# Mutating a nanobody against a DUF1330 domain-containing protein

Target, a bacterial DUF1330 domain-containing protein: MAFEMLIGIEVSDEQGYRQYREAMMPILKSYGGKFGYDFVVSEVLKSQTPEAINRVFTLIFPDEKTKEAFFTDAEYAKVKERHFKPSVSSVTRISEFTS

Starting nanobody, numbered sequentially along its chain: QVQLVESGGGLVQPRGSLRLSCAASGFTEEILVMSWYRQAPGKEREMVSTILLKPKRENYSDSVKGRFTISRDNAKNTVYLHMNSLKPEDTAVYYCNAHADGREPWGQGTQVTVSS

The two are predicted to dock like this:
Amino acid sequence: MAFEMLIGIEVSDEQGYRQYREAMMPILKSYGGKFGYDFVVSEVLKSQTPEAINRVFTLIFPDEKTKEAFFTDAEYAKVKERHFKPSVSSVTRISEFTS
Amino acid sequence: QVQLVESGGGLVQPRGSLRLSCAASGFTEEILVMSWYRQAPGKEREMVSTILLKPKRENYSDSVKGRFTISRDNAKNTVYLHMNSLKPEDTAVYYCNAHADGREPWGQGTQVTVSS
């Protein structure tokens, strides 16, 4: 079955984050990856961690090996440095599971 | 209007070959990724192969590696799937997909049937 990651982030630069999403999508799709859910968070009522969260999404991969390949991809690394790191102030890995 | 048109499906015997085509039109941006998916009766649509333009890279599902080859004619915005050593398990509707212009259109699909 597929490997799924549930991620919360704090987006600090909306335009930069949109640029990240557009640049990463071809790379993600080339690994067979996709977004499952994608939410803008109106309010956090409870969190087990102190970092703020204003966006929550899932990433789905064919398997965990493919997820690892995507996150170590050299072109993805460039996109992350250029667009993700300047636009996202924190990352919370809420859960990972087989779906 | 953005459009993907698949062709080349048909009925073939096991160990036979087919070439599928997907012609893309109506896009204003460069198409950086094009993909083939398939859906067999009673199953979920699954990735078969992808081709990324920048950097140039092909990916294949494990079930088709070594038998299928994806290629692209950038001048025509057309992607091909060369299918060799076909098996009954390859029987499915094959769909083309792309990501460009903020959109992810699908073609209508082309049926491939491998009879034993």

All structures and binding changes here are computed from predicted interfaces, and none has been measured.

1. What do E29S, L32F and L52F do to the starting nanobody? In CDR1, E29 lies near the like-charged target E22, and L32 rests against target P26. L52, in CDR2, touches target P26 and S30. The mutant is predicted to impair binding severely, and no reliable complex emerges. Two phenylalanines may crowd the helix around P26, outweighing any relief of charge repulsion. The starting sequence remains the working design.

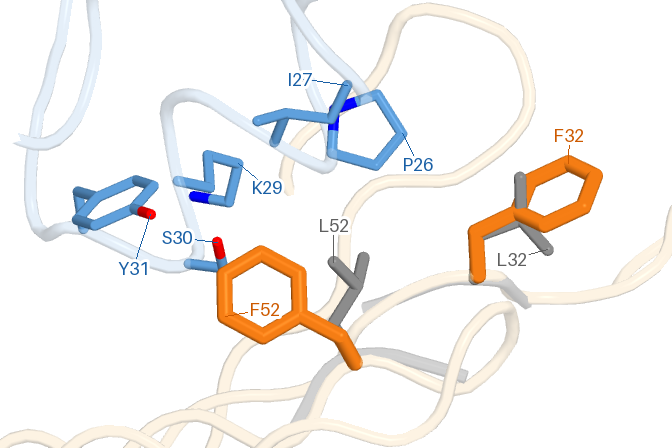
L32F and L52F overlaid near target P26, K29 and S30, with old side chains in gray, new ones in orange and target residues in blue. Throughout, dashed lines are the polar contacts of just the one model drawn; the description keeps to bonds found in a majority of the models.

2. How do L32P and L52E fare? These are the same two leucines that meet target P26. The result is a large predicted loss, with no dependable placement on the target. Proline restricts the backbone, and glutamate brings charge to a largely nonpolar contact, so either could be responsible.

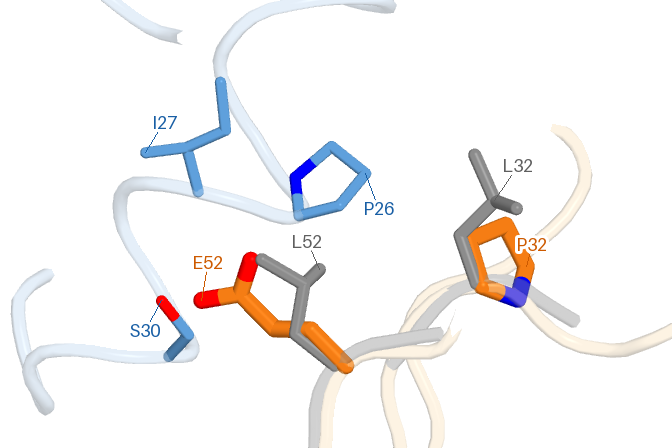
L32P and L52E overlaid beside target P26, I27 and S30.

3. What follows from N59R and R103E? N59, in CDR2, hydrogen-bonds to the backbone of target S30, while R103, in CDR3, has no lasting contact. The pair is expected to enhance affinity and becomes the working design. R59 keeps the backbone bond and also lies against target Y31, and the binder's H99 gains a hydrogen bond to target E22. E103 stays clear of the target. Arginine's longer reach is a plausible explanation, though the two mutations are not tested separately.

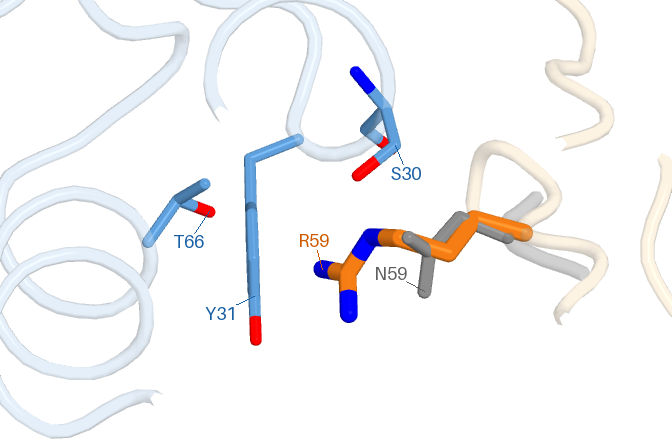
N59R with target S30, Y31 and T66.

4. What is the effect of P55A with H99K? P55, in CDR2, leans on target E75. H99, in CDR3, bonds to target E22 and touches M25 and K29. Binding is predicted to be greatly impaired, and the nanobody's position becomes uncertain. Lysine may be repelled by target K29 and lacks a flat ring for packing, while alanine may loosen CDR2.

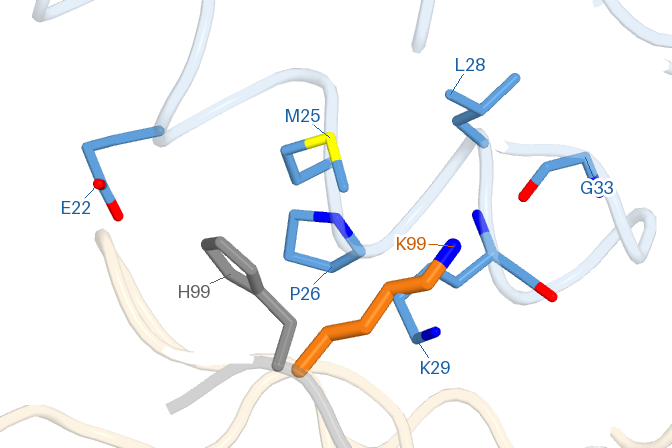
H99K overlaid among target E22, M25, P26 and K29.

5. How does the nanobody respond to L32Y, T50Y and R57N? L32 touches target P26. In CDR2, T50 sits against target S30 and bonds to its backbone, while R57 hydrogen-bonds to target Y31 and forms a salt bridge with D73. These mutations are expected to reduce affinity sharply, leaving no trustworthy complex. The tyrosines may be too large for their sites, and neutral asparagine cannot make the salt bridge.

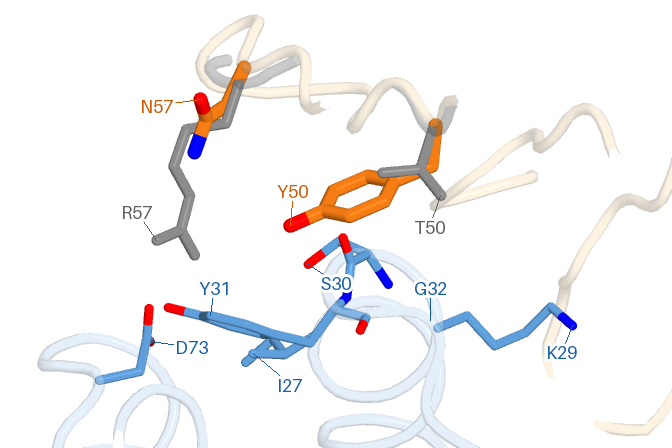
T50Y and R57N overlaid near target S30, Y31 and D73.

6. What happens with S35W and N97W? S35, in CDR1, only grazes target K29, whereas N97, in CDR3, hydrogen-bonds to it. A large predicted loss follows, and the binding arrangement is unresolved. Two tryptophans probably overfill the space around this lysine and remove its polar partner.

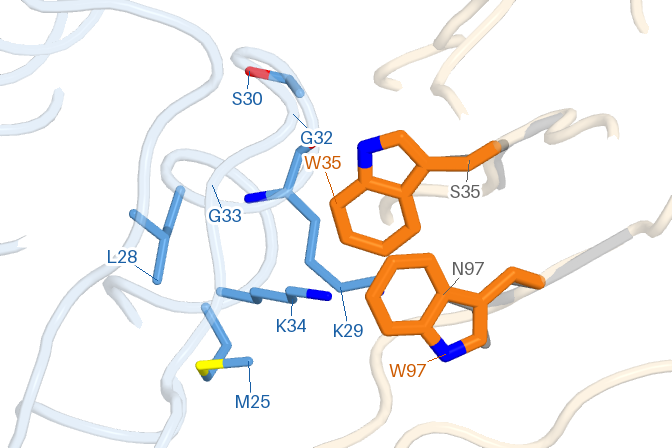
S35W and N97W overlaid around target K29, S30 and G32.

7. Where do L32F and G102R lead? L32 contacts target P26, and G102, in CDR3, just brushes target E22. The mutant is predicted to impair binding markedly and has no well-defined position on the target. Arginine might in principle pair with E22, but no benefit is evident. Both mutants containing L32F fare badly, which casts suspicion on the ring without isolating it.

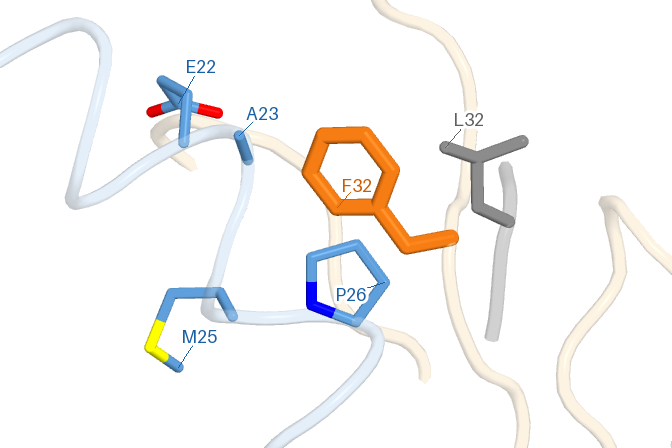
L32F overlaid beside target E22, A23, M25 and P26.

8. What comes of P55S and G102T? P55 rests on target E75, and G102 lies at the fringe of target E22. Affinity is expected to be much reduced. Neither new residue holds a contact, the binder's V33 leaves target S30, and H99 loses its bond to E22. Binder D101 now sits near that like-charged glutamate. New contacts from R59 to target S30 and from framework D62 to target K65 do not compensate. Replacing proline and glycine may alter the shapes of both loops.

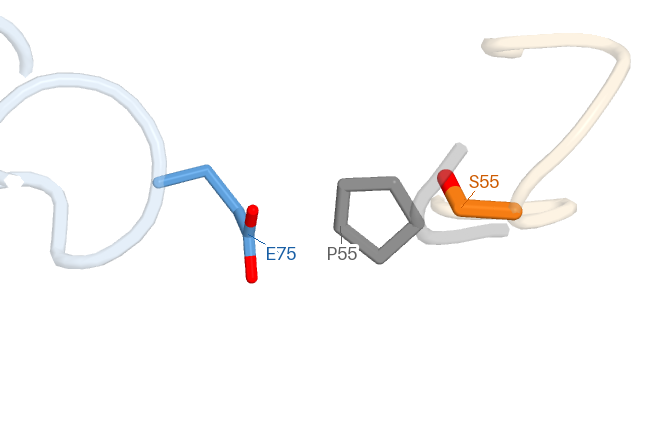
P55S beside target E75.

9. How do T50L and L52F affect CDR2? T50 bonds to the backbone of target S30, both residues touch that serine, and L52 also meets target P26. The outcome is a large predicted loss, without a credible complex. Leucine lacks threonine's hydroxyl, and both replacements add bulk where the fit is probably already close.

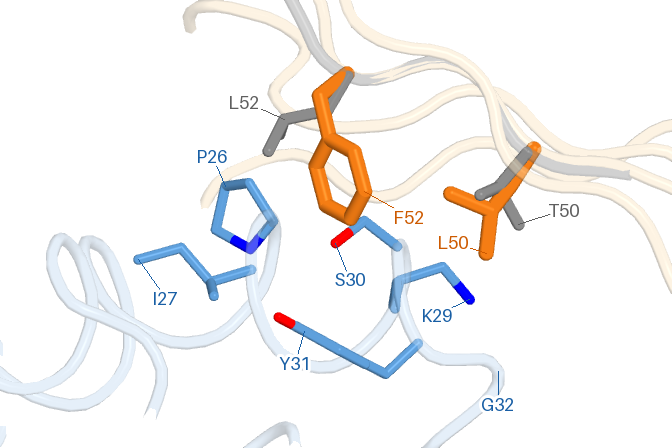
T50L and L52F overlaid near target P26, K29, S30 and Y31.

10. What about T50D with P55R? T50 engages target S30 and its backbone, and P55 lies against target E75. The pair is predicted to impair binding greatly, and its placement is unreliable. Although arginine could complement E75, burying an aspartate near the S30 backbone or giving up proline's rigidity may cost more.

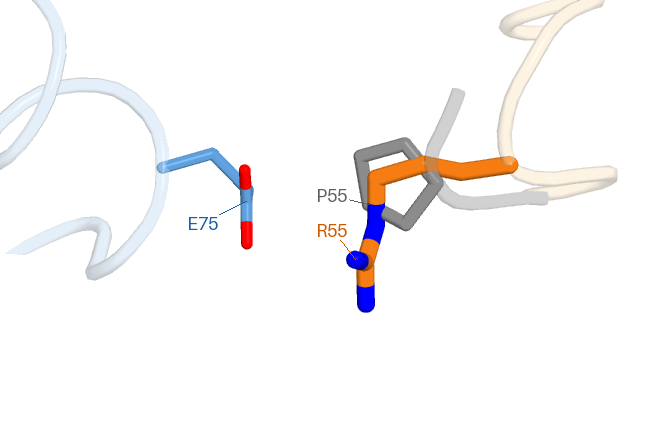
P55R overlaid beside target E75.

11. What do R57P, R59S and G102L bring? R57 interacts with target Y31 and D73, R59 with Y31 and the S30 backbone, and G102 only faintly with target E22. They are expected to reduce affinity drastically, and no convincing complex forms. Removing both arginines probably strips CDR2 of much of its reach, and proline may also distort its backbone.

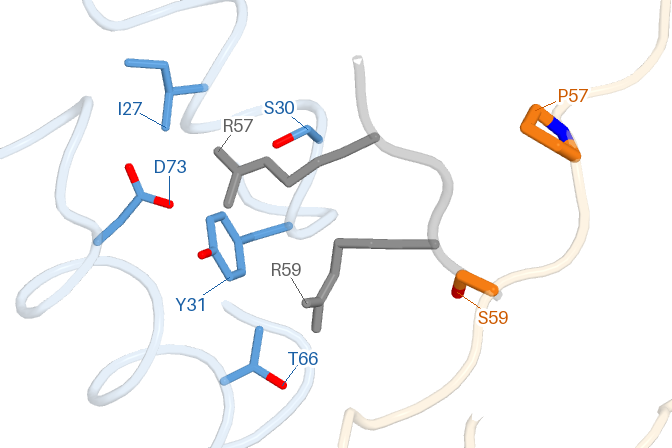
R57P and R59S overlaid near target S30, Y31 and D73.

12. How does CDR3 take G102D and E104T? G102 skims target E22, while E104 lies against target K29. Here there is a large predicted loss. D102 makes only glancing contact with target M25, K29 and F35, and T104 has no stable contact. The hydrogen bonds from binder N97 to K29 and from H99 to E22 both disappear. Taking the glutamate away from K29 may unsettle the surrounding polar contacts.

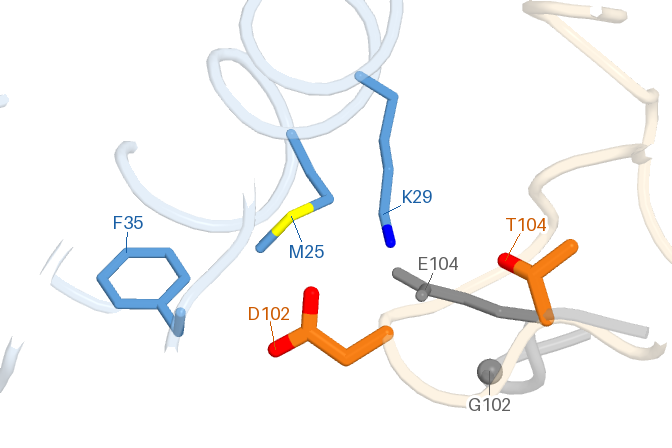
G102D and E104T with target M25, K29 and F35.

13. What results from R57F and N97S? R57 bonds to target Y31 and pairs with D73, and N97 bonds to target K29. The mutant is predicted to impair binding severely, with its position left in doubt. Phenylalanine can make neither of arginine's polar interactions, and serine may be too short to reach K29.

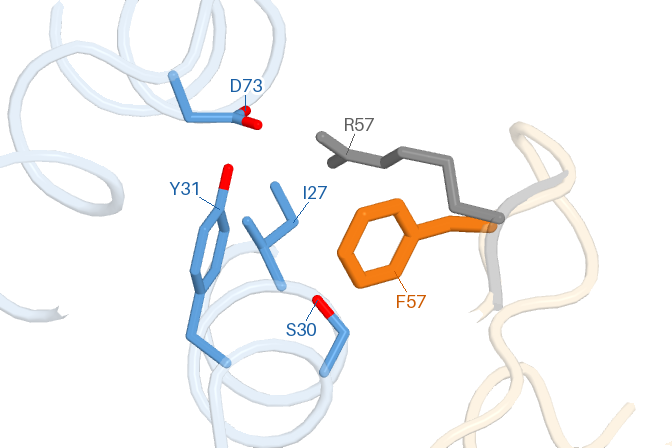
R57F overlaid near target I27, S30, Y31 and D73.

14. What do R57W and R59N change? Both arginines touch target Y31, with R57 also pairing with D73 and R59 bonding to the S30 backbone. Affinity is expected to be sharply reduced. The nanobody binds in a different orientation in the model, with W57 against target P26, I27, S30 and E75, and N59 hardly reaching S30. Since the starting design tolerates N59, tryptophan is the likelier cause, and its broad packing seems a poor substitute for the salt bridge.

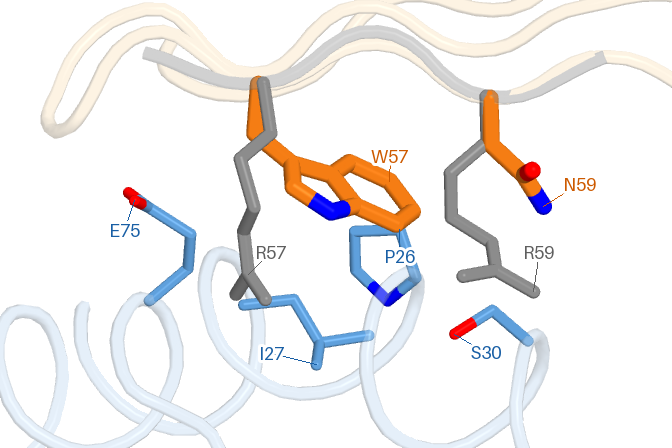
R57W and R59N with target P26, I27, S30 and E75.

15. How do H99Y and D101P play out? H99 bonds to target E22 and touches M25 and K29, while nearby D101 has no persistent contact. The pair is predicted to improve binding and joins the working design. Y99 gives up the E22 bond but covers target M25, P26 and K29, and binder D62 forms a salt bridge with target K65. V33 loses its contact with target S30, and R59 its backbone bond there. The larger ring probably suits this nonpolar stretch of helix. P101 makes no contact, but may stiffen CDR3 or help by removing a negative charge near E22.

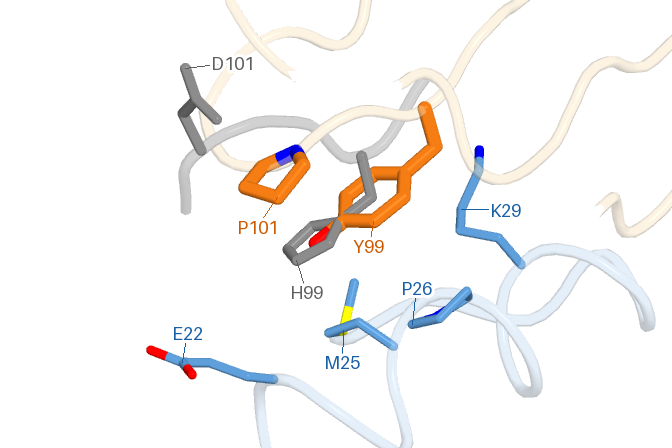
H99Y and D101P with target E22, M25, P26 and K29.

16. What is the effect of T28V, M34Y and G102D? T28 and M34 are in CDR1, G102 is in CDR3, and none consistently touches the target in the working design. Together they give a predicted gain and are kept. The new residues also stay off the target, and binder L52 loses its contact with target S30, so the contacts do not explain the result. G102D appears in mutant 12 too, which points to E104T as the trouble there, although the surrounding sequences differ.

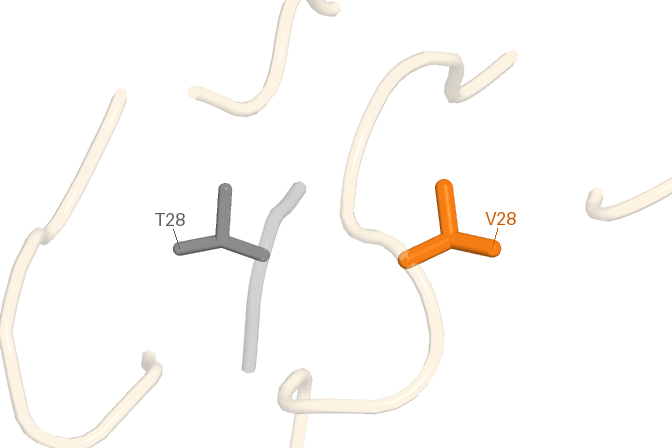
T28V, with no target residue close enough to be drawn.

The best design is mutant 16, which carries T28V, M34Y, N59R, H99Y, D101P, G102D and R103E. Its interface is modelled with confidence, and it is predicted to bind far better than the starting nanobody.

Final sequence: QVQLVESGGGLVQPRGSLRLSCAASGFVEEILVYSWYRQAPGKEREMVSTILLKPKRERYSDSVKGRFTISRDNAKNTVYLHMNSLKPEDTAVYYCNAYAPDEEPWGQGTQVTVSS

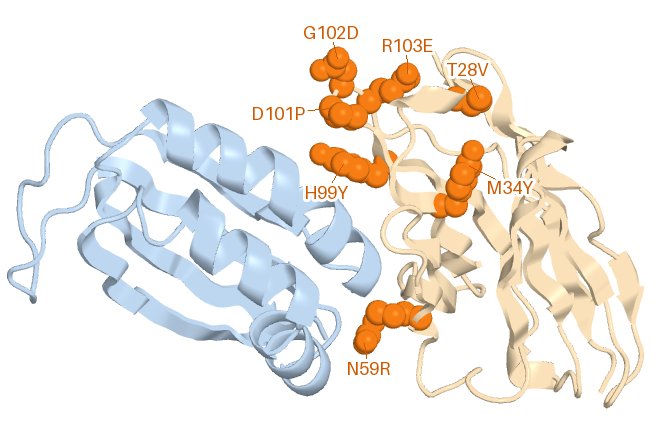
The final complex, with the target in pale blue, the nanobody in pale orange and the side chains that differ from the start as orange spheres.

What does this target want from a binder? The predictions favor a close fit along its helix from M25 to Y31. Target P26 is met by medium-sized aliphatic side chains at binder L32, V33 and L52, and by the ring of Y99, which also covers target M25 and K29. The charged tip of K29 is served by a hydrogen bond from binder N97 and, in the final design, a salt bridge from E104. Target S30 suits the small, polar T50. Beyond these, binder R59 lies against target Y31, R57 pairs with target D73, D62 pairs with target K65, and P55 rests on target E75.

The predictions disfavor aromatic bulk at binder positions 32, 50 and 52, tryptophans at 35 and 97, lysine at 99, and replacing P55, R57, N97 or E104. Every mutant combines several mutations, so these are patterns rather than verdicts on single residues. The predicted gains all leave the residues at 32, 50, 52, 55, 57, 97 and 104 in place, and involve longer or larger side chains at 59 and 99 or changes away from the contact surface.